User: The target is a phage tail tape measure protein, with this sequence: TKSYLDFDNEVTEVNSLLRESRESAKEFGDRYTQVFDYAQKASVKYGVASEQTMLGMKEMVKKGYDINQTMASMPAIFNAARASGDDFETVMSVTTSTLEQFGMISKDTNKQMEYTNKVADVLTYVA

The starting minibinder is: RLSREERKREDLKEAVREQASNDEISEEQLREIARSALSEAASSSKLADGLRSLAEVFFDVVEER

Modelled complex:
């Protein structure tokens, strides 16, 4: 069985979820490069497999984060997961599902980062 | 003075109050989310305390209404 295979396909899937109805092929390709580059750099910086990084990005985009919000919010989730000793995917899923259920997916990137930080901070309680 | 953990909970409560007022989230929805967090706390070894704190935030907002 495969545990890591198609980074390119995962990047394409995330990029497709972000697709706008009238965007050009060039715009799609430029964003592909942006997502690809970010995912690789984040995986190196935070020590998380590229596959896990892409799964996290996909979950956030499905919940309504745009690409800038995703990039701005992921550090809080990476750091919370490391602090709690739980798997990144679990912390990400709980944090973003909570925000989604409460309608706390803001269009303002800075506010979205703040909301994500607030939930992640409570979730990864440290005495 | 609030402890760091009490401050974190108060910060989140403020955000939840704002969203609940704007989005017409019902008391039952808030309770469901709190119950879901408690249910997940029962199965998480590392996040149990955090999930209980999260549930407390939502229950506290419900009780304020």
């Amino acid at each position: 069985t495969k545990s890591y295979l198609d980074f390119d396909n995962e990047v394409t899937e995330v990029n497709s979820l972000l697709r706008e109805s009238r965007e050009s092929a060039k715009e799609f390709g430029d964003r592909y490069t942006q997502v690809f580059d970010y995912a690789q750099k984040a995986s190196v910086k935070y020590g998380v497999a590229s596959e896990q990084t892409m799964l996290g990005m996909k979950e956030m985009v499905k919940k309504g984060y745009d690409i800038n919000q995703t990039m701005a919010s992921m550090p809080a989730i990476f750091n919370a997961a490391r602090a709690s000793g739980d798997d990144f995917e679990t912390v990400m899923s709980v944090t973003t599902s909570t925000l989604e259920q409460f309608g706390m997916i803001s269009k303002d990137t800075n506010k979205q980062m703040e909301y994500t930080n607030k939930v992640a901070d409570v979730l990864t309680y440290v005495a | 003075r609030l402890s760091r953990e009490e401050r974190k909970r108060e910060d989140l409560k403020e955000a939840v109050r704002e969203q609940a007022s704007n989005d017409e989230i019902s008391e039952e929805q808030l309770r469901e989310i709190a119950r879901s967090a408690l249910s997940e706390a029962a199965s998480s070894s590392k996040l149990a305390d955090g999930l209980r704190s999260l549930a407390e935030v939502f229950f506290d907002v419900v009780e304020e209404r």

Model: All structures and changes in binding described here are computational predictions, not laboratory measurements.

User: What happens when the binder's glutamine 19 goes to arginine and its leucine 54 to phenylalanine?

Model: The pair is predicted to be severely damaging, so the starting design remains the incumbent. Originally, Gln19 rests against target Met104 and Leu54 against target Val122. The candidate cannot be placed reliably on the target, so there are no new contacts to show whether the added charge or the larger ring is responsible.

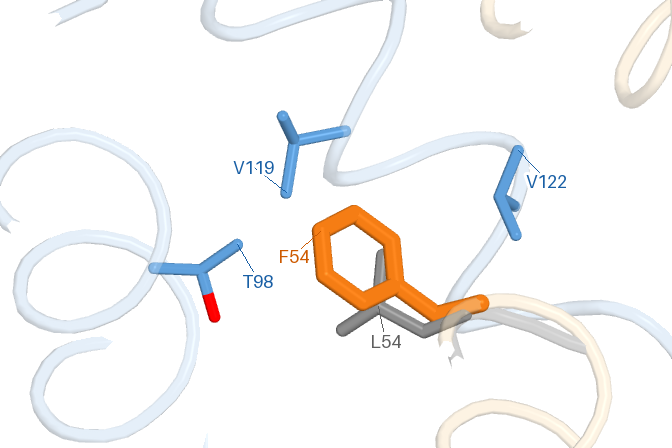
Leucine 54 to phenylalanine near target Thr98, Val119 and Val122, with the old side chain gray, the new one orange and target residues blue. Each close-up shows one of several predicted models, with close polar atoms joined by dashes; the discussion ignores those that don't recur across predictions.

User: How about leucine 12 to valine, valine 16 to phenylalanine, glutamate 40 to leucine and leucine 54 to phenylalanine?

Model: This set is predicted to be highly damaging. In the incumbent, Leu12 lies against target Lys118, Val119 and Val122, Val16 meets target Phe102, Leu54 meets target Val122, and Glu40 grazes target Val94. No dependable bound structure emerges. Resizing several hydrophobic contacts at once may spoil their fit.

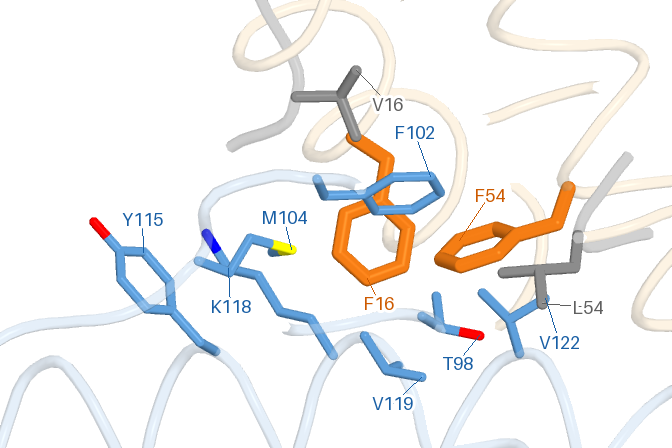
Leucine 54 to phenylalanine and valine 16 to phenylalanine, near target Phe102, Val119 and Val122.

User: And lysine 46 to histidine with leucine 51 to tyrosine?

Model: Together they are predicted to be damaging. His46 sits more closely against target Asp86 than the lysine does, and Tyr51 reaches target Val94 while keeping the leucine's contact with target Leu123. However, the binder's Leu47 loses its own contact with Leu123, so the ring may gain ground at a neighbour's expense.

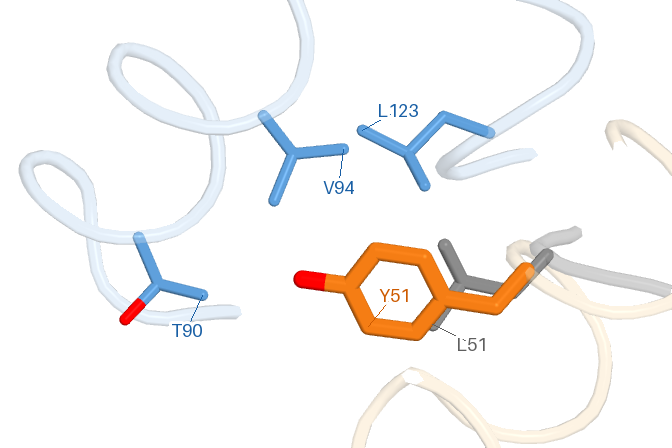
Leucine 51 to tyrosine beside target Thr90, Val94 and Leu123.

User: What about leucine 51 to glutamate and leucine 54 to tryptophan?

Model: The predicted effect is severely damaging, and the binder's placement becomes uncertain. The two leucines, both on its third helix, cover target Leu123 and Val122. A carboxylate is costly to bury against such hydrocarbon side chains, and tryptophan needs much more room than leucine, so either could contribute.

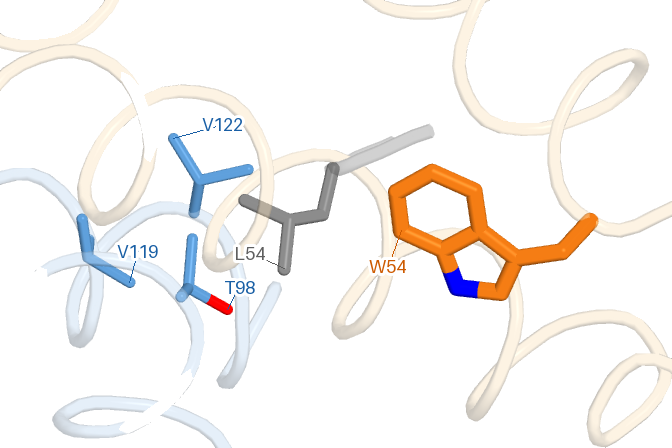
Leucine 54 to tryptophan, overlaid on the incumbent's pose, with target Thr98, Val119 and Val122.

User: How does a candidate with aspartate 23 to threonine and phenylalanine 58 to tyrosine fare?

Model: That combination is predicted to be very damaging. Asp23 lies in a loop with no lasting target contact, whereas Phe58 leans on target Thr98 and Phe102. An added hydroxyl might crowd that spot, but the candidate has no trustworthy bound structure to confirm it.

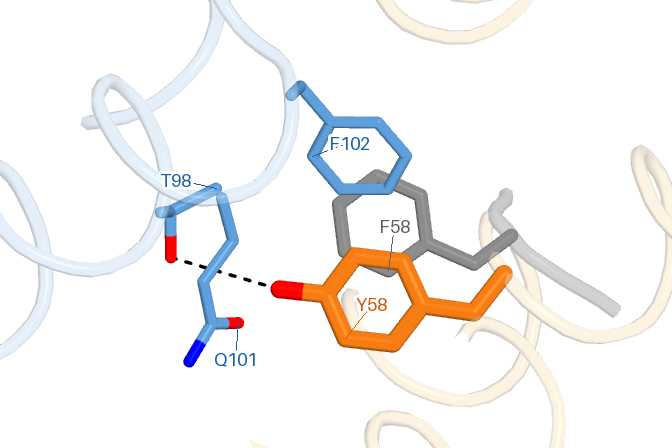
Phenylalanine 58 to tyrosine next to target Thr98, Gln101 and Phe102.

User: What follows from glutamate 5 to methionine, aspartate 11 to tryptophan and glutamate 40 to valine?

Model: They are predicted to be strongly damaging. Glu5 lies against target Tyr125, while Asp11 and Glu40 only brush target Lys118 and Val94, respectively. With all three acids made hydrophobic, the binder has no clear position on the target, and the contacts do not reveal why.

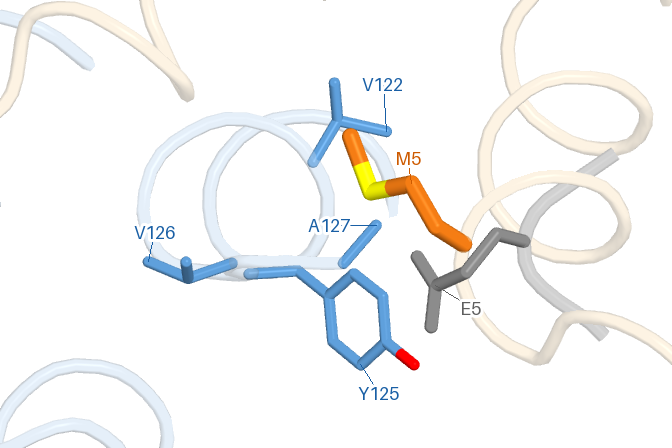
Glutamate 5 to methionine near target Val122, Tyr125 and Val126.

User: And glutamine 19 to methionine, aspartate 49 to glutamate and glycine 50 to proline?

Model: These are predicted to be severely damaging, leaving no reliable complex. Beforehand, Gln19 contacts target Met104, Asp49 has no steady partner, and Gly50 skims target Val122 and Leu123. Proline lacks a backbone amide hydrogen and could distort the third helix, although its effect is not isolated.

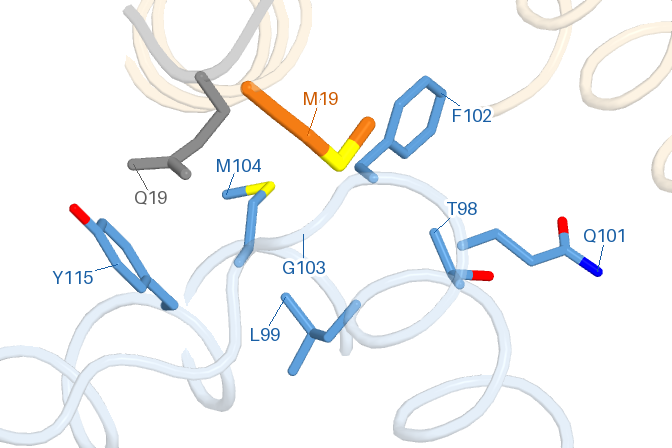
Glutamine 19 to methionine, overlaid on the incumbent's pose, with target Phe102, Met104 and Tyr115.

User: What about glutamine 19 to tyrosine with lysine 46 to histidine?

Model: The pairing is predicted to be damaging. Tyr19 keeps the contact with target Met104, adds target Gly103 and Tyr115, and hydrogen bonds to that glycine's backbone. His46, like the lysine, only grazes target Asp86, and Asp11 settles against target Lys118. These added contacts do not explain the decline.

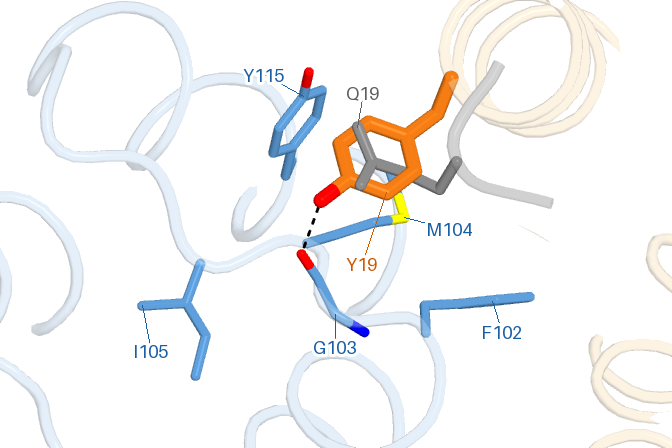
Glutamine 19 to tyrosine among target Gly103, Met104 and Tyr115.

User: How do arginine 4 to glutamine, glutamate 5 to lysine and aspartate 11 to serine compare?

Model: They are predicted to be advantageous, and this candidate becomes the incumbent. Gln4 rests on target Tyr125, which Arg4 does not steadily reach, and Lys5 preserves the glutamate's contact with that ring. Ser11 turns a marginal contact with target Lys118 into a hydrogen bond. The first helix seems better seated, though the credit belongs to the group.

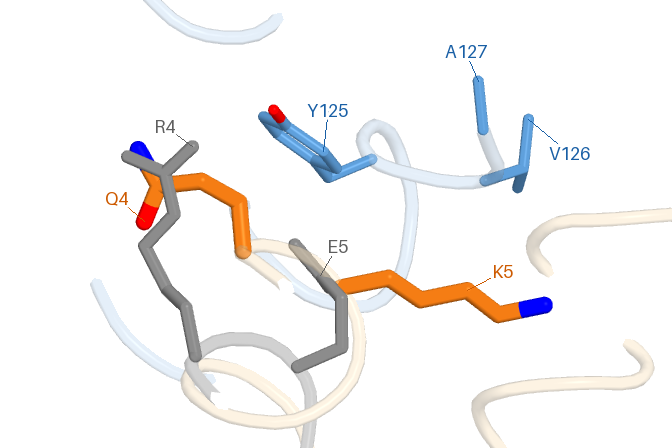
Glutamate 5 to lysine and arginine 4 to glutamine beside target Tyr125, Val126 and Ala127.

User: From there, what about serine 36 to asparagine and phenylalanine 59 to leucine?

Model: The pair is predicted to be tolerated, with essentially no change, so neither is kept. Asn36 hydrogen bonds to target Gln101, which the shorter serine only brushes. Position 59 has no lasting target contact with either side chain.

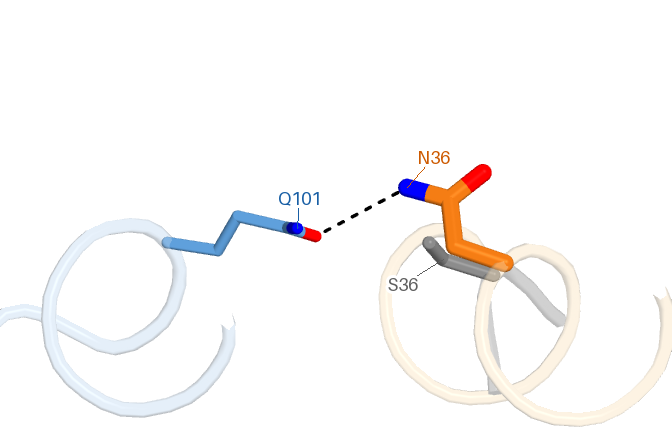
Serine 36 to asparagine next to target Gln101.

User: What if serine 36 to asparagine comes with leucine 47 to phenylalanine?

Model: That is predicted to be highly damaging. Asn36 again bonds to target Gln101, and Phe47 keeps the leucine's contacts with target Asp86, Thr90 and Leu123 while adding Val91. The binder's Glu18, Gln19 and Lys46 also gain contacts, but its Leu54 loses target Val119. Since Asn36 appears in a tolerated candidate, the ring is the likelier cause, perhaps fitting poorly among its present neighbours.

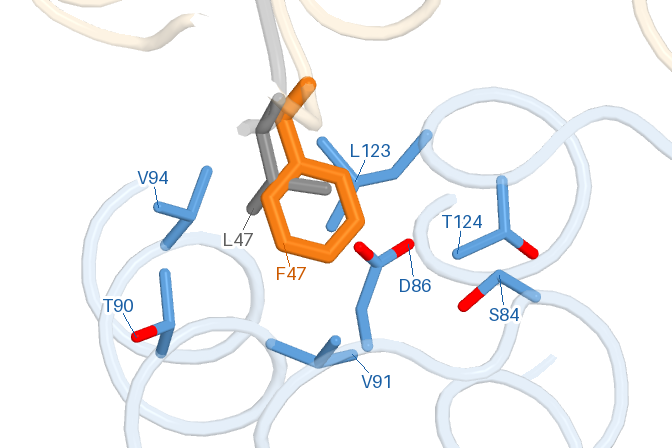
Leucine 47 to phenylalanine near target Asp86, Thr90, Val91 and Leu123.

User: And glutamine 29 to arginine with isoleucine 33 to valine?

Model: They are predicted to be tolerated but neutral, and the incumbent stays. Unlike the glutamine, Arg29 hydrogen bonds to the backbone of target Gln101. The smaller Val33 still meets target Gln101 and Phe102, and Gln19 gains a bond to the backbone of target Gly103, without evident net benefit.

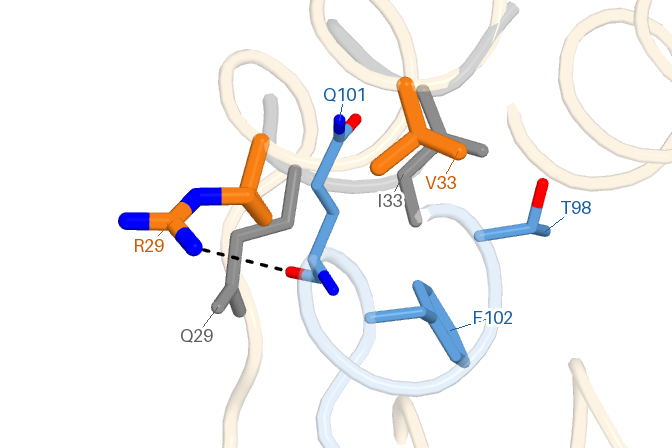
Isoleucine 33 to valine and glutamine 29 to arginine, with target Thr98, Gln101 and Phe102.

User: What about isoleucine 33 to valine with phenylalanine 58 to alanine?

Model: This pair is predicted to be advantageous, and both are carried forward. Val33 retains target Gln101 and Phe102, while Ala58 keeps target Phe102 but gives up Thr98. Elsewhere, Leu54 loses target Val119, Glu18 forms a salt bridge with target Lys111, and Gln19 bonds to the backbone of target Phe102 and Gly103. Removing bulk may let the helices settle differently against the target.

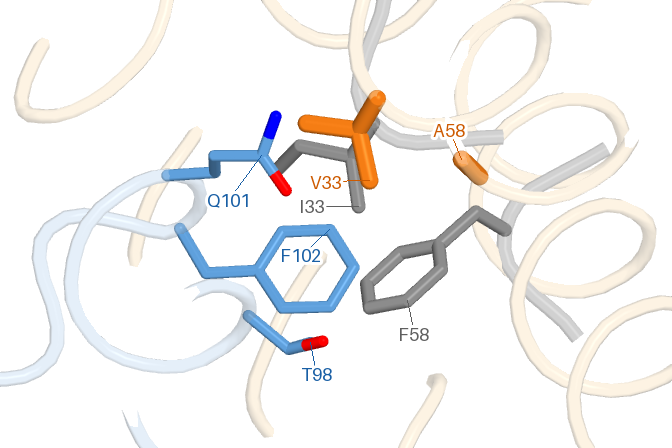
Isoleucine 33 to valine and phenylalanine 58 to alanine, with target Thr98, Gln101 and Phe102.

User: How about glutamine 4 to arginine, valine 16 to glutamine, glycine 50 to alanine and leucine 51 to tyrosine?

Model: The set is predicted to be severely damaging, with no credible docked arrangement. In the incumbent, Gln4, Val16 and Leu51 touch target Tyr125, Phe102 and Leu123, respectively, and Gly50 skims target Val122 and Leu123. A polar amide may suit the target's Phe102 poorly, but any of the four could contribute.

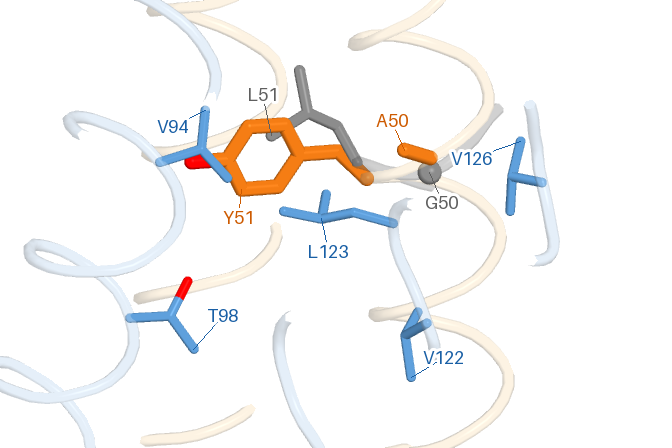
Leucine 51 to tyrosine and glycine 50 to alanine near target Val94, Val122 and Leu123.

User: And glutamine 19 to methionine, glutamine 29 to arginine, leucine 47 to phenylalanine and leucine 51 to tyrosine?

Model: Together these are predicted to be advantageous, and all four enter the incumbent. Met19 trades the glutamine's hydrogen bonds for nonpolar contact with target Tyr115, while still touching Met104. Arg29 newly lies along target Gln101 and bonds to its backbone, and Ala58 leaves target Phe102.

Phe47 keeps target Asp86 and Thr90 but exchanges Leu123 for Val94, while Tyr51 holds target Leu123 and also reaches Val94. Each ring appears without the other in damaging combinations, so they may complement each other, though the accompanying substitutions or the earlier trimming at positions 33 and 58 could also matter.

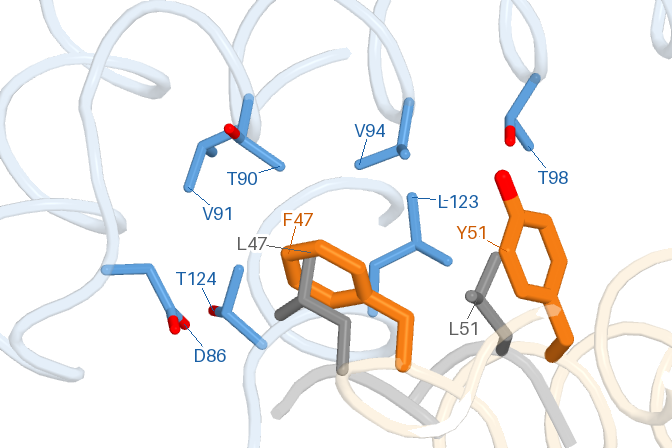
Leucine 47 to phenylalanine and leucine 51 to tyrosine, with target Asp86, Thr90, Val94 and Leu123.

User: What do lysine 8 to arginine and serine 36 to arginine do?

Model: They are predicted to be tolerated, making little difference, and are not adopted. Arg8 still lies against target Asp121 and Tyr125, but bonds to the aspartate's backbone in place of the lysine's salt bridge. Arg36 loses the hydrogen bond that Ser36 now makes to target Gln101, while Ser11 gains a backbone hydrogen bond with target Lys118. These exchanges may roughly cancel.

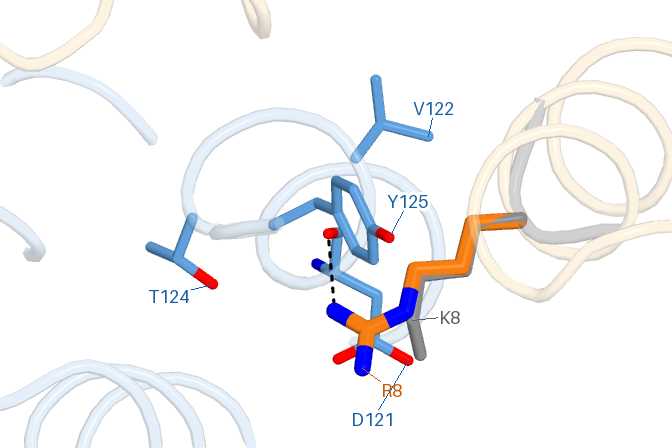
Lysine 8 to arginine beside target Asp121 and Tyr125.

User: What about arginine 29 to glutamine, tyrosine 51 to histidine and leucine 54 to glutamine?

Model: A strongly damaging effect is predicted, and the binding arrangement becomes unclear. The incumbent's Arg29 bonds to target Gln101, while its Tyr51 and Leu54 together cover target Val94, Thr98, Val122 and Leu123. Histidine and glutamine probably match that largely hydrophobic surface less well, though losing the arginine may count too.

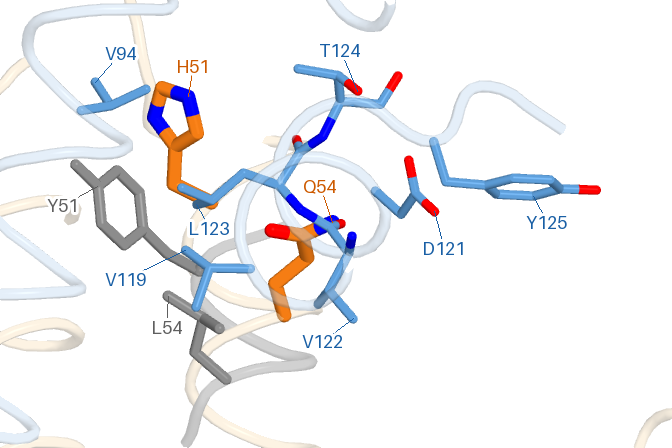
Leucine 54 to glutamine and tyrosine 51 to histidine, overlaid on the incumbent's pose, with target Val94, Val122 and Leu123.

User: And glutamine 4 to arginine, leucine 30 to methionine and serine 53 to leucine?

Model: These are predicted to be very damaging. Arg4 loses the glutamine's contact with target Tyr125, Met30 stays against target Phe102, and Leu53 presses on target Val122 and Tyr125, where serine only grazes the valine. Ser11 loses its bond to target Lys118, Leu12 loses contact with the same residue, and Leu54 swaps target Thr98 for Phe102. The substitutions may jointly unseat the first helix.

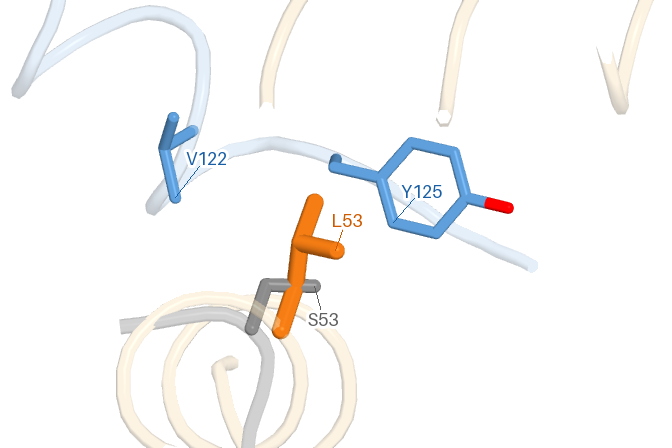
Serine 53 to leucine near target Val122 and Tyr125.

User: Which design is best overall?

Model: The incumbent carrying Gln4, Lys5, Ser11, Met19, Arg29, Val33, Phe47, Tyr51 and Ala58 is predicted to bind far better than the starting design, with a confidently modelled interface. Its sequence is: RLSQKERKRESLKEAVREMASNDEISEERLREVARSALSEAASSSKFADGYRSLAEVAFDVVEER

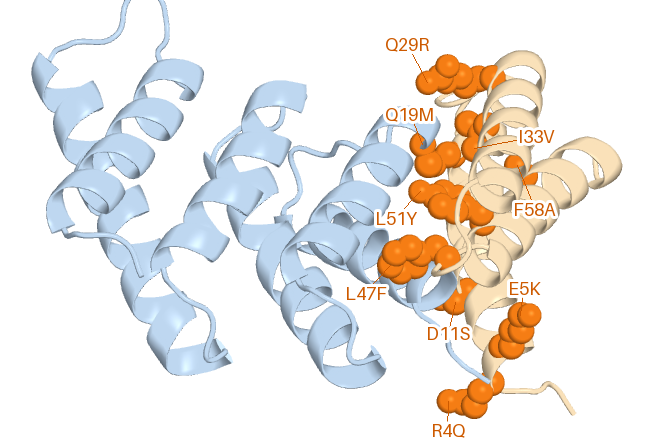
The whole final complex, with the target pale blue, the binder pale orange and side chains that differ from the start as orange spheres.

User: What does this target want from a binder?

Model: The predictions favor a hydrophobic centre. The binder's Val16, Ile25, Leu30 and Val33 surround target Phe102, its Leu12 and Leu54 cover target Val122, and its Met19 meets target Met104 and Tyr115. Aromatic rings at binder positions 47 and 51 share target Val94, but are favored only in the candidate carrying both.

Around that centre they favor polar side chains: Gln4 and Lys5 against target Tyr125, salt bridges from Lys8 to target Asp121 and from Glu18 to target Lys111, and hydrogen bonds from Ser11 to target Lys118 and from Arg29 and Ser36 to target Gln101.

Because the substitutions come in groups, the cautions are inferences. The predictions favor keeping leucine at 54 over aromatic or polar replacements, keeping valine at 16, and avoiding charge at 51, proline at 50 and bulk at 11, 53 and 58.